Designing a minibinder against an AraC family transcriptional regulator

The target is an AraC family transcriptional regulator from Bacteroidota, or possibly one domain of it.

Target sequence: MRDKVFYPSGVLSRYVKYYWTCAHDRDALEVMYPTGCVELCIDITDGATIRHRGSQSVPVPRLEVLGHWTIPTRATIKKGNTCLITRFQPFAGALFFPNPIAEFTNESIDLFDVLNKECSEFYNRLMEQPLLEQKVTVLEAFLVNRLERAQKNQEKIGLVEVLCHSISHQEDSFDMRRLAAETGFSVRYIQKLFQHYVGISPNSFHSVQRFNKSLQLVRSADMSLTNIAYECGYYDQAHFIREFKSYTGLTPSQLILQP

Starting binder sequence: SKIEELKAMIREDIKKLNPINKKLYKSFFKAKVAEFNGHLDFLKDKYDNATSKEDKKKYKKHIDDLKDSFIQSLEELLQIIRTVIKKQ

In silico complex, binder last:
């Protein structure tokens, strides 16, 4: 099944990584791994996706906001379901929703519960468009309108953007005191910025980024688990396996053996 | 152009950073430029392949807006770098 990727235009280019479609050609039970980003997921096929978290199972709303996740979820997805997904920059989700972004952490939120009538008008207009590119145009108009309503502290936004980049591209172990020293800001100030703009701590953000790097290496199957652990900055293989399992519910070997 | 002026100023100010900050901000700056160039190339391709006058006008506006947004991003980065220089 081919997925399409679209790049953000205009002012959105700073805050949105990309839009993409996720289409399913069969019924599936899928594990949703943490992405390190806030996402807006729009069901454009009126599917009947069910999200499972522990013993709870709830319908996925047609306009779903996924905050930052630090645990796996599972979803029962029907054949033919297609979602149009906005993947925000890690620091940017806070600018598009009226609620504190930390309230969305490890949550799947129905956007209608947050925005009500604006959400209904947006969804109806989007679904009226026959072409996917036209749906993206409607989506971008909606996002621009949300961004225009946001209070924006450009200095703080710029700083958290640099911090997210630094944490995502570190090759050695993460140290909060080193990050503070490198940036010239206190540990407490950096933690407050992350709570406000990201919704998880700098340590949790680093752990998710490290996990995502390791997932890519596991899937490529080019390296031993020991080498993956050291390449990603885990203390040892046992630490890597434990963290990997916390994010996926599986060991790296079990994930490789999945069909 | 304003973008090239800001890039030059950022490159010069990065040289004033201590080695650790120099590596960090150089990496970040390179990533921001790469993202801009990728988005710009995408929009130019859309502009070049657009068959209607309306679509060409639309993509031209998107290109202009992308450039304005990037200028603002570079101005903010320059100010952050200057703040770091003062603190080190």
């Amino acid at each position: 099944m081919r997925d399409k990727v679209f790049y953000p235009s205009g002012v959105l280019s700073r805050y949105v990584k990309y839009y993409w479609t996720c289409a399913h050609d069969r019924d599936a039970l899928e594990v949703m791994y943490p992405t390190g980003c806030v996402e807006l997921c729009i069901d454009i096929t009126d599917g009947a996706t069910i999200r499972h978290r522990g013993s709870q199972s709830v319908p996925v709303p047609r306009l779903e906001v996924l905050g930052h996740w630090t645990i796996p979820t599972r979803a029962t997805i029907k054949k033919g379901n297609t979602c149009l997904i906005t993947r925000f920059q890690p620091f940017a989700g806070a600018l598009f929703f009226p609620n504190p972004i930390a309230e969305f952490t490890n949550e799947s939120i129905d956007l209608f519960d947050v925005l009500n009538k604006e959400c209904s008008e947006f969804y109806n207009r989007l679904m009226e468009q026959p072409l996917l590119e036209q749906k993206v145009t409607v989506l971008e108009a909606f996002l621009v309108n949300r961004l225009e309503r946001a209070q924006k502290n450009q200095e703080k936004i710029g700083l958290v953007e640099v911090l997210c980049h630094s944490i995502s591209h570190q090759e050695d172990s993460f140290d909060m005191r080193r990050l503070a020293a490198e940036t010239g800001f206190s540990v407490r100030y950096i933690q407050k910025l992350f709570q406000h703009y990201v919704g998880i701590s700098p340590n949790s953000f680093h752990s998710v980024q490290r996990f995502n790097k390791s997932l890519q290496l596991v899937r490529s199957a080019d390296m031993s688990l020991t080498n993956i652990a050291y390449e990603c900055g885990y203390y040892d293989q046992a630490h890597f396996i434990r963290e990997f399992k916390s994010y996926t519910g599986l060991t790296p070997s079990q994930l490789i053996l999945q069909p | 152009s304003k973008i090239e002026e800001l890039k030059a100023m950022i490159r010069e100010d990065i040289k004033k950073l201590n080695p650790i900050n120099k590596k960090l901000y150089k990496s970040f700056f390179k990533a921001k430029v790469a993202e801009f160039n990728g988005h710009l190339d995408f929009l130019k391709d859309k502009y070049d392949n657009a068959t209607s006058k309306e679509d060409k006008k639309k993509y031209k506006k998107h290109i202009d807006d992308l450039k304005d947004s990037f200028i603002q991003s570079l101005e903010e980065l320059l100010q952050i770098i200057r703040t770091v220089i003062k603190k080190q």

All structures and outcomes here are computed predictions, and none has been tested by experiment.

The first mutant is N21Y+F28R, with both swaps in the binder's helix 2. Should the binder carry them, its predicted affinity for the target falls. Neither this mutant nor the starting design can be placed reliably on the target, so contacts cannot explain the drop. The starting design remains the current lead.

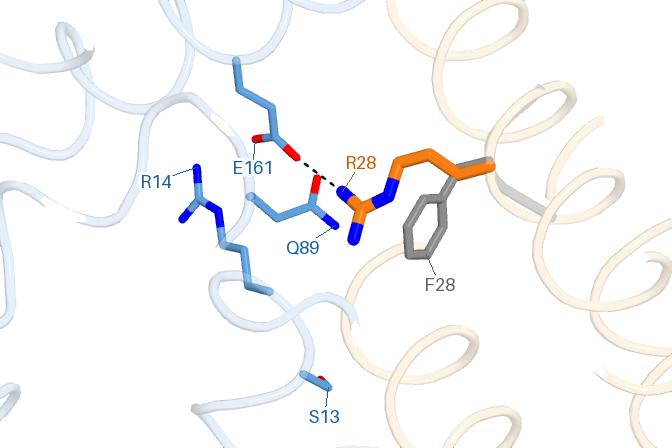
F28R near target S13, R14, Q89 and E161, with the old binder laid onto the new pose, the old side chain gray, the new one orange and target residues blue. Throughout, dashed lines are the polar contacts of just the one model drawn; the discussion ignores those that don't recur across predictions.

After I20V+L24N+Q72L, the binder is predicted to hold the target far more tightly than the current lead does. A defined pose emerges. In helix 2, V20 rests against target A181 and E182, while N24 lies against target E182 and hydrogen bonds to its backbone and to target S166. A leucine side chain cannot make those bonds, which suggests that this spot suits a small amide. L72, in helix 3, has no lasting contact with the target. All three swaps are carried forward.

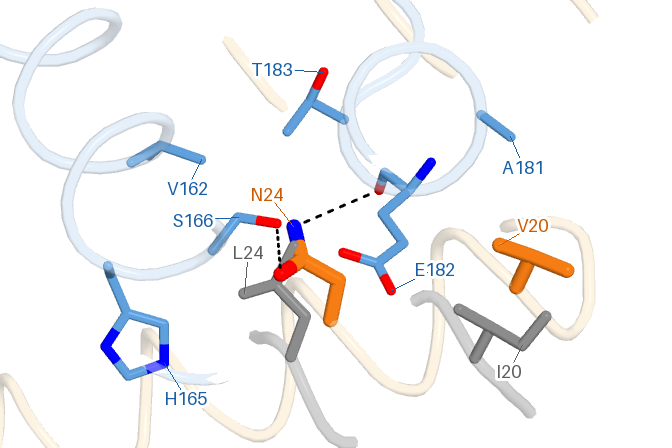
L24N and I20V beside target V162, H165, S166, A181, E182 and T183.

Relative to the current lead, A31L+S69A is predicted to strongly disfavor complex formation. In helix 2, L31 presses on target H165, which alanine only grazed. In helix 3, position 69 skims target V11 and R14 with either side chain. Elsewhere, binder V20 and N21 lose contacts with target A181, and binder N24 loses its bond to the target E182 backbone. The bulkier leucine may shift helix 2, though the loss of the serine could also matter. Neither swap is kept.

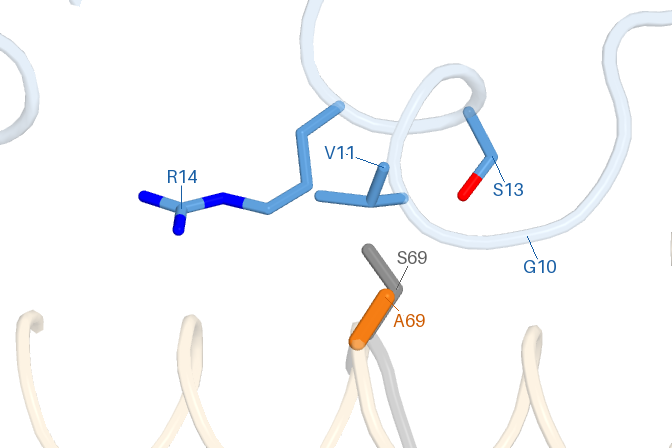
S69A beside target G10, V11, S13 and R14.

Should the binder carry N21A+F28L, its affinity is expected to fall. Binder N21 hydrogen bonds to the backbone of target A181 and E182, which the methyl group of alanine cannot do. Binder F28 spreads across target E161, V162 and H165, whereas leucine no longer reaches E161. Either loss could account for the result, and the current lead stands.

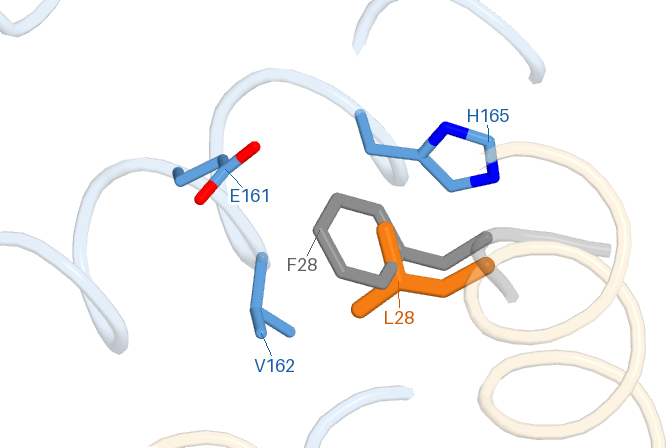
F28L beside target E161, V162 and H165.

After F28N+A31L, the modelled hold on the target is far looser than the current lead's. The mutant has no reliable pose. It trades the ring that covers target E161, V162 and H165 for a small polar group, and again adds bulk beside target H165. Both are plausible causes, and both swaps are dropped.

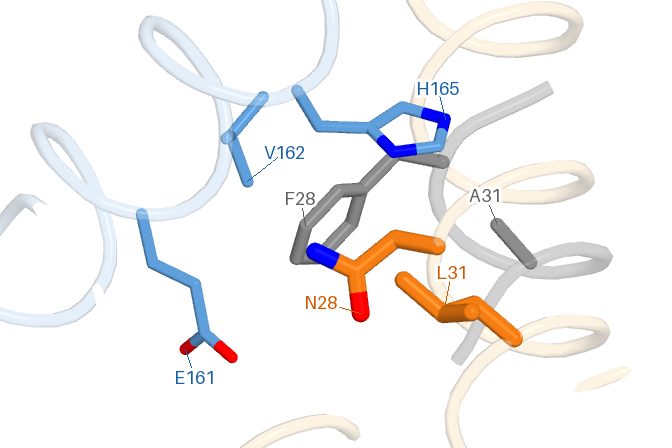
F28N and A31L beside target E161, V162 and H165.

Compared with the current lead, Y25L+D65F makes predicted complex formation much less favorable. Again the binder cannot be placed with confidence. In the current lead, Y25 of helix 2 sits against target V162 and T183 and hydrogen bonds to the T183 backbone, while D65 of helix 3 lies on target G10. Leucine lacks tyrosine's ring and hydroxyl, and phenylalanine puts a large nonpolar group where a small acid meets a target loop. Their effects cannot be separated, and the mutant is set aside.

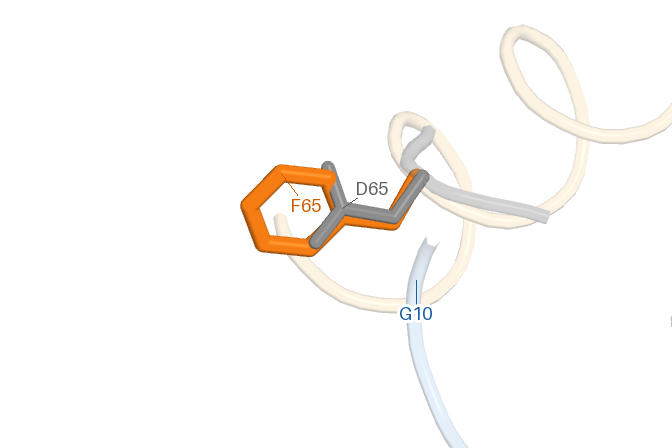
D65F beside target G10.

With N21Q+E76Q, the binder's predicted affinity rises. In helix 3, E76 forms a salt bridge with target R14. The neutral Q76 hydrogen bonds to that arginine instead, and also bonds to and rests against target Q154. Since an amide both donates and accepts hydrogen bonds, it may suit this pair of partners better. Binder Q21 gives up asparagine's backbone bonds and leans on target E182, while binder V20 slips off target A181. The gain belongs to the two swaps together, and both join the current lead.

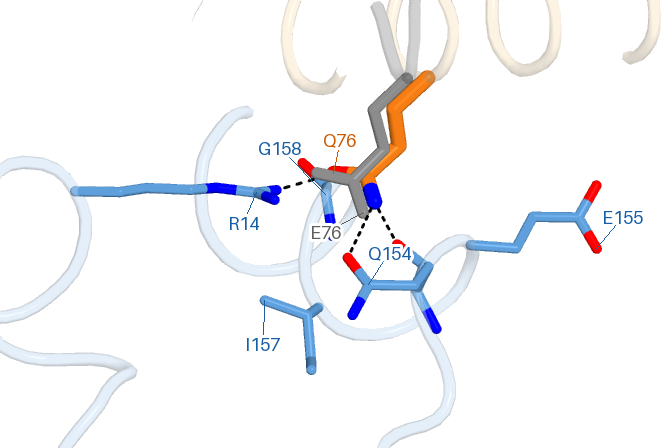
E76Q among target R14, Q154, E155, I157 and G158.

After N24V+D65Y, the binder is expected to hold the target more loosely than the current lead does. Binder V24 still touches target E182, but cannot hydrogen bond to its backbone or to target S166. Binder Y65 lies on target G10 as aspartate did, finding no new partner. The missing bonds at position 24 are the more obvious explanation, though this mutant does not isolate them. The current lead is unchanged.

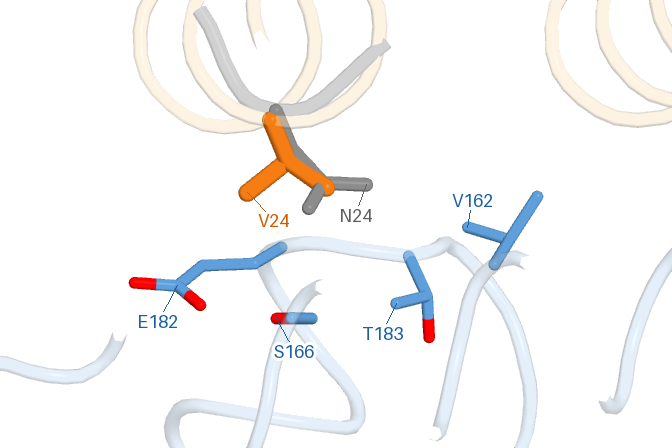
N24V beside target V162, S166, E182 and T183.

Relative to the current lead, S27L+I80M+V84Q is computed to disfavor the complex strongly. In helix 2, L27 cannot replace serine's hydrogen bond to target H165. In helix 3, I80 and V84 together cover target G158, L159, G184 and F185, but M80 keeps only G158, and the polar Q84 makes no stable contact. Binder T83 also leaves target F185 and binder Q21 leaves target E182, although binder A31 settles against target H165. Both the lost bond and the lost nonpolar packing probably contribute. None of the swaps is kept.

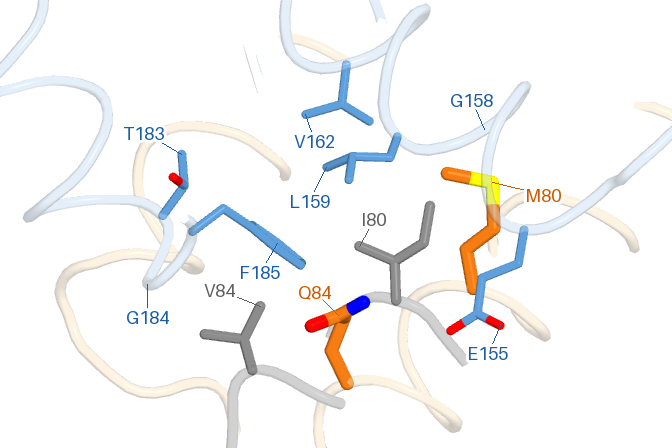
I80M and V84Q near target G158, L159, G184, F185 and their neighbors.

Should the binder carry Y25N+K87R, its predicted affinity falls sharply. No dependable pose remains. Binder K87, at the end of helix 3, only brushes target G184 and F185 in the current lead, so suspicion falls mainly on position 25. Asparagine is polar, but probably too short to reproduce tyrosine's packing and its bond to the target T183 backbone. The current lead stays.

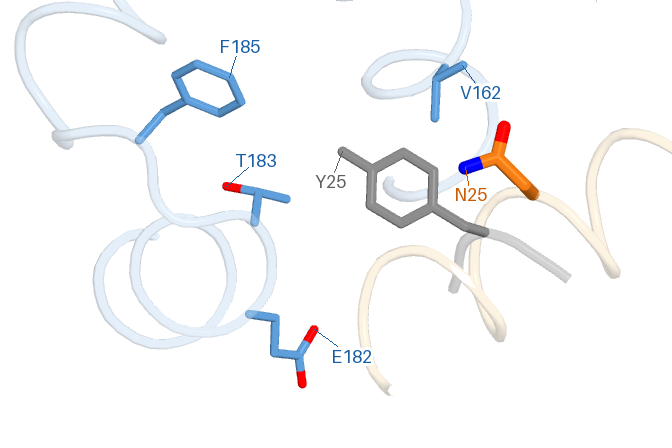
Y25N beside target V162, E182, T183 and F185.

After Y25L+V84S, the predicted grip on the target is far weaker than the current lead's. Binder L25 still meets target V162 but loses both the packing and the hydrogen bond at target T183. The small, polar S84 gives up valine's contact with target G184 and F185. Binder N24 also parts from target E182, and binder I80 from target L159, suggesting that the two helices support each other on this patch. The mutant is discarded.

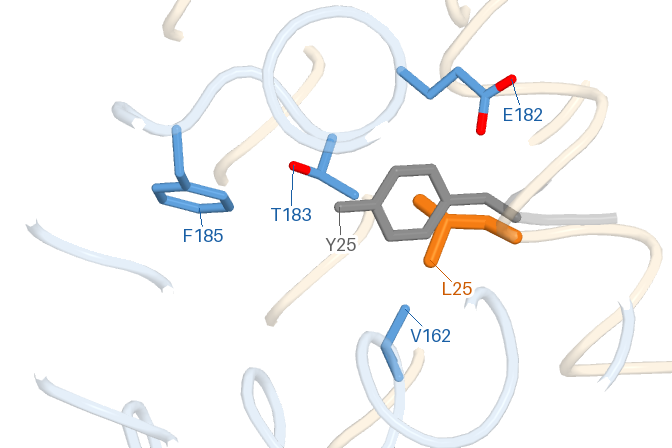
Y25L beside target V162, E182, T183 and F185.

Against the current lead, Q21N+N24L+Q76E is predicted to make complex formation far less favorable. The swaps restore three starting residues, and the binder again lacks a defined pose. This mutant differs from the earlier I20V+L24N+Q72L design only in having leucine at position 24. That design does have a pose, so the comparison singles out binder N24, presumably for its bonds to target S166 and the E182 backbone. The reversions are not kept.

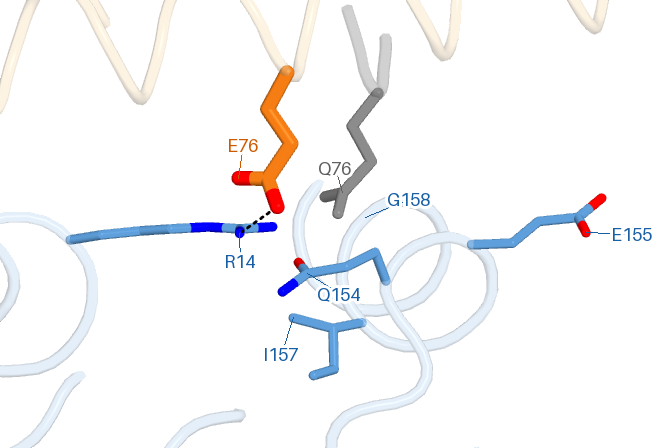
Q76E among target R14, Q154, E155, I157 and G158.

If the binder carries N24Y+Q76W, its computed affinity drops steeply. Binder Y24 keeps a bond to target S166 and lies across target V162, E182 and T183, but loses the E182 backbone bond. Binder W76 covers target R14, G158 and E161 without glutamine's hydrogen bonds. New bonds link binder E35, D65 and T83 to target H165, G10 and E155, respectively. Meanwhile, binder Y25 loses target V162, binder S27 its bond to target H165, and binder F28 its contact with target E161. The large rings appear to rearrange the interface at a cost that the new contacts do not repay. The current lead stands.

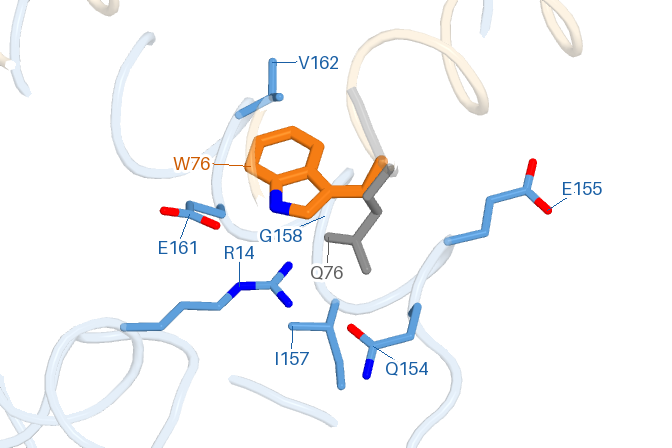
Q76W among target R14, Q154, G158, E161 and their neighbors.

After L66S+S73A, the binder is predicted to hold the target more tightly than the current lead does. Both swaps are in helix 3. A73 sits against target R14, which serine only grazed, perhaps because a methyl group suits the nonpolar stem of arginine. Alanine also tends to stabilize helices. S66 lightly touches target G10 and S13, where leucine only skimmed S13, so contacts say little about its role. Neither swap is tested alone, and both are kept.

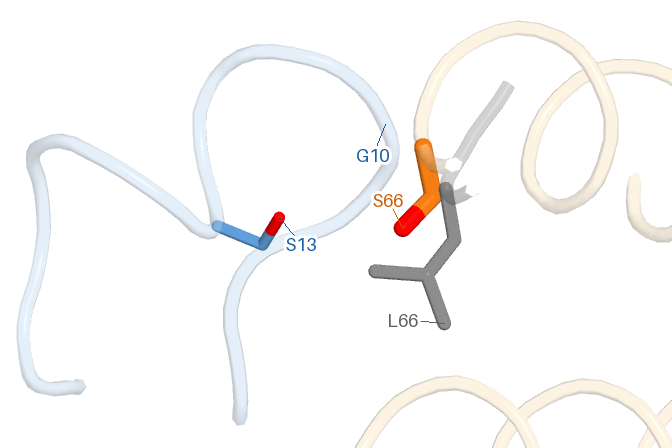
L66S beside target G10 and S13.

The best design overall is I20V+N21Q+L24N+L66S+Q72L+S73A+E76Q. It has a confidently modelled interface and is predicted to bind far better than the starting design.

Final binder sequence: SKIEELKAMIREDIKKLNPVQKKNYKSFFKAKVAEFNGHLDFLKDKYDNATSKEDKKKYKKHIDDSKDSFILALEQLLQIIRTVIKKQ

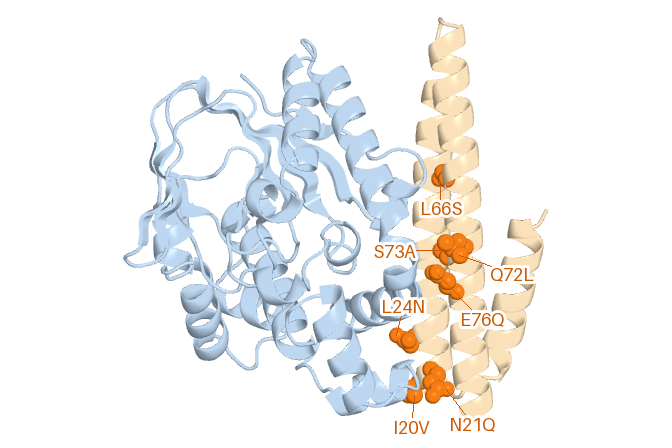
The whole final complex, with the target pale blue, the binder pale orange and side chains that differ from the start as orange spheres.

On binder helix 2, the predictions favor small hydrogen bonding residues next to aromatic ones. The clearest case is asparagine at 24, which reaches target S166 and the E182 backbone. Tyrosine at 25 fits target V162 and T183, serine at 27 bonds to target H165, and phenylalanine at 28 spans target E161, V162 and H165. Glutamine at 21 rests on target E182, and lysine at 32, never varied, forms a salt bridge with target E161.

On helix 3, they favor alanine at 73 and glutamine at 76 against target R14, and branched nonpolar residues at 80 and 84 over the patch around target L159 and F185. Most of these preferences come from combined swaps and remain inferences. The changes predicted to be best avoided are nonpolar or bulky residues at binder position 24, removal of the rings at 25 or 28, leucine at 27 or 31, tryptophan at 76 and polar residues at 84.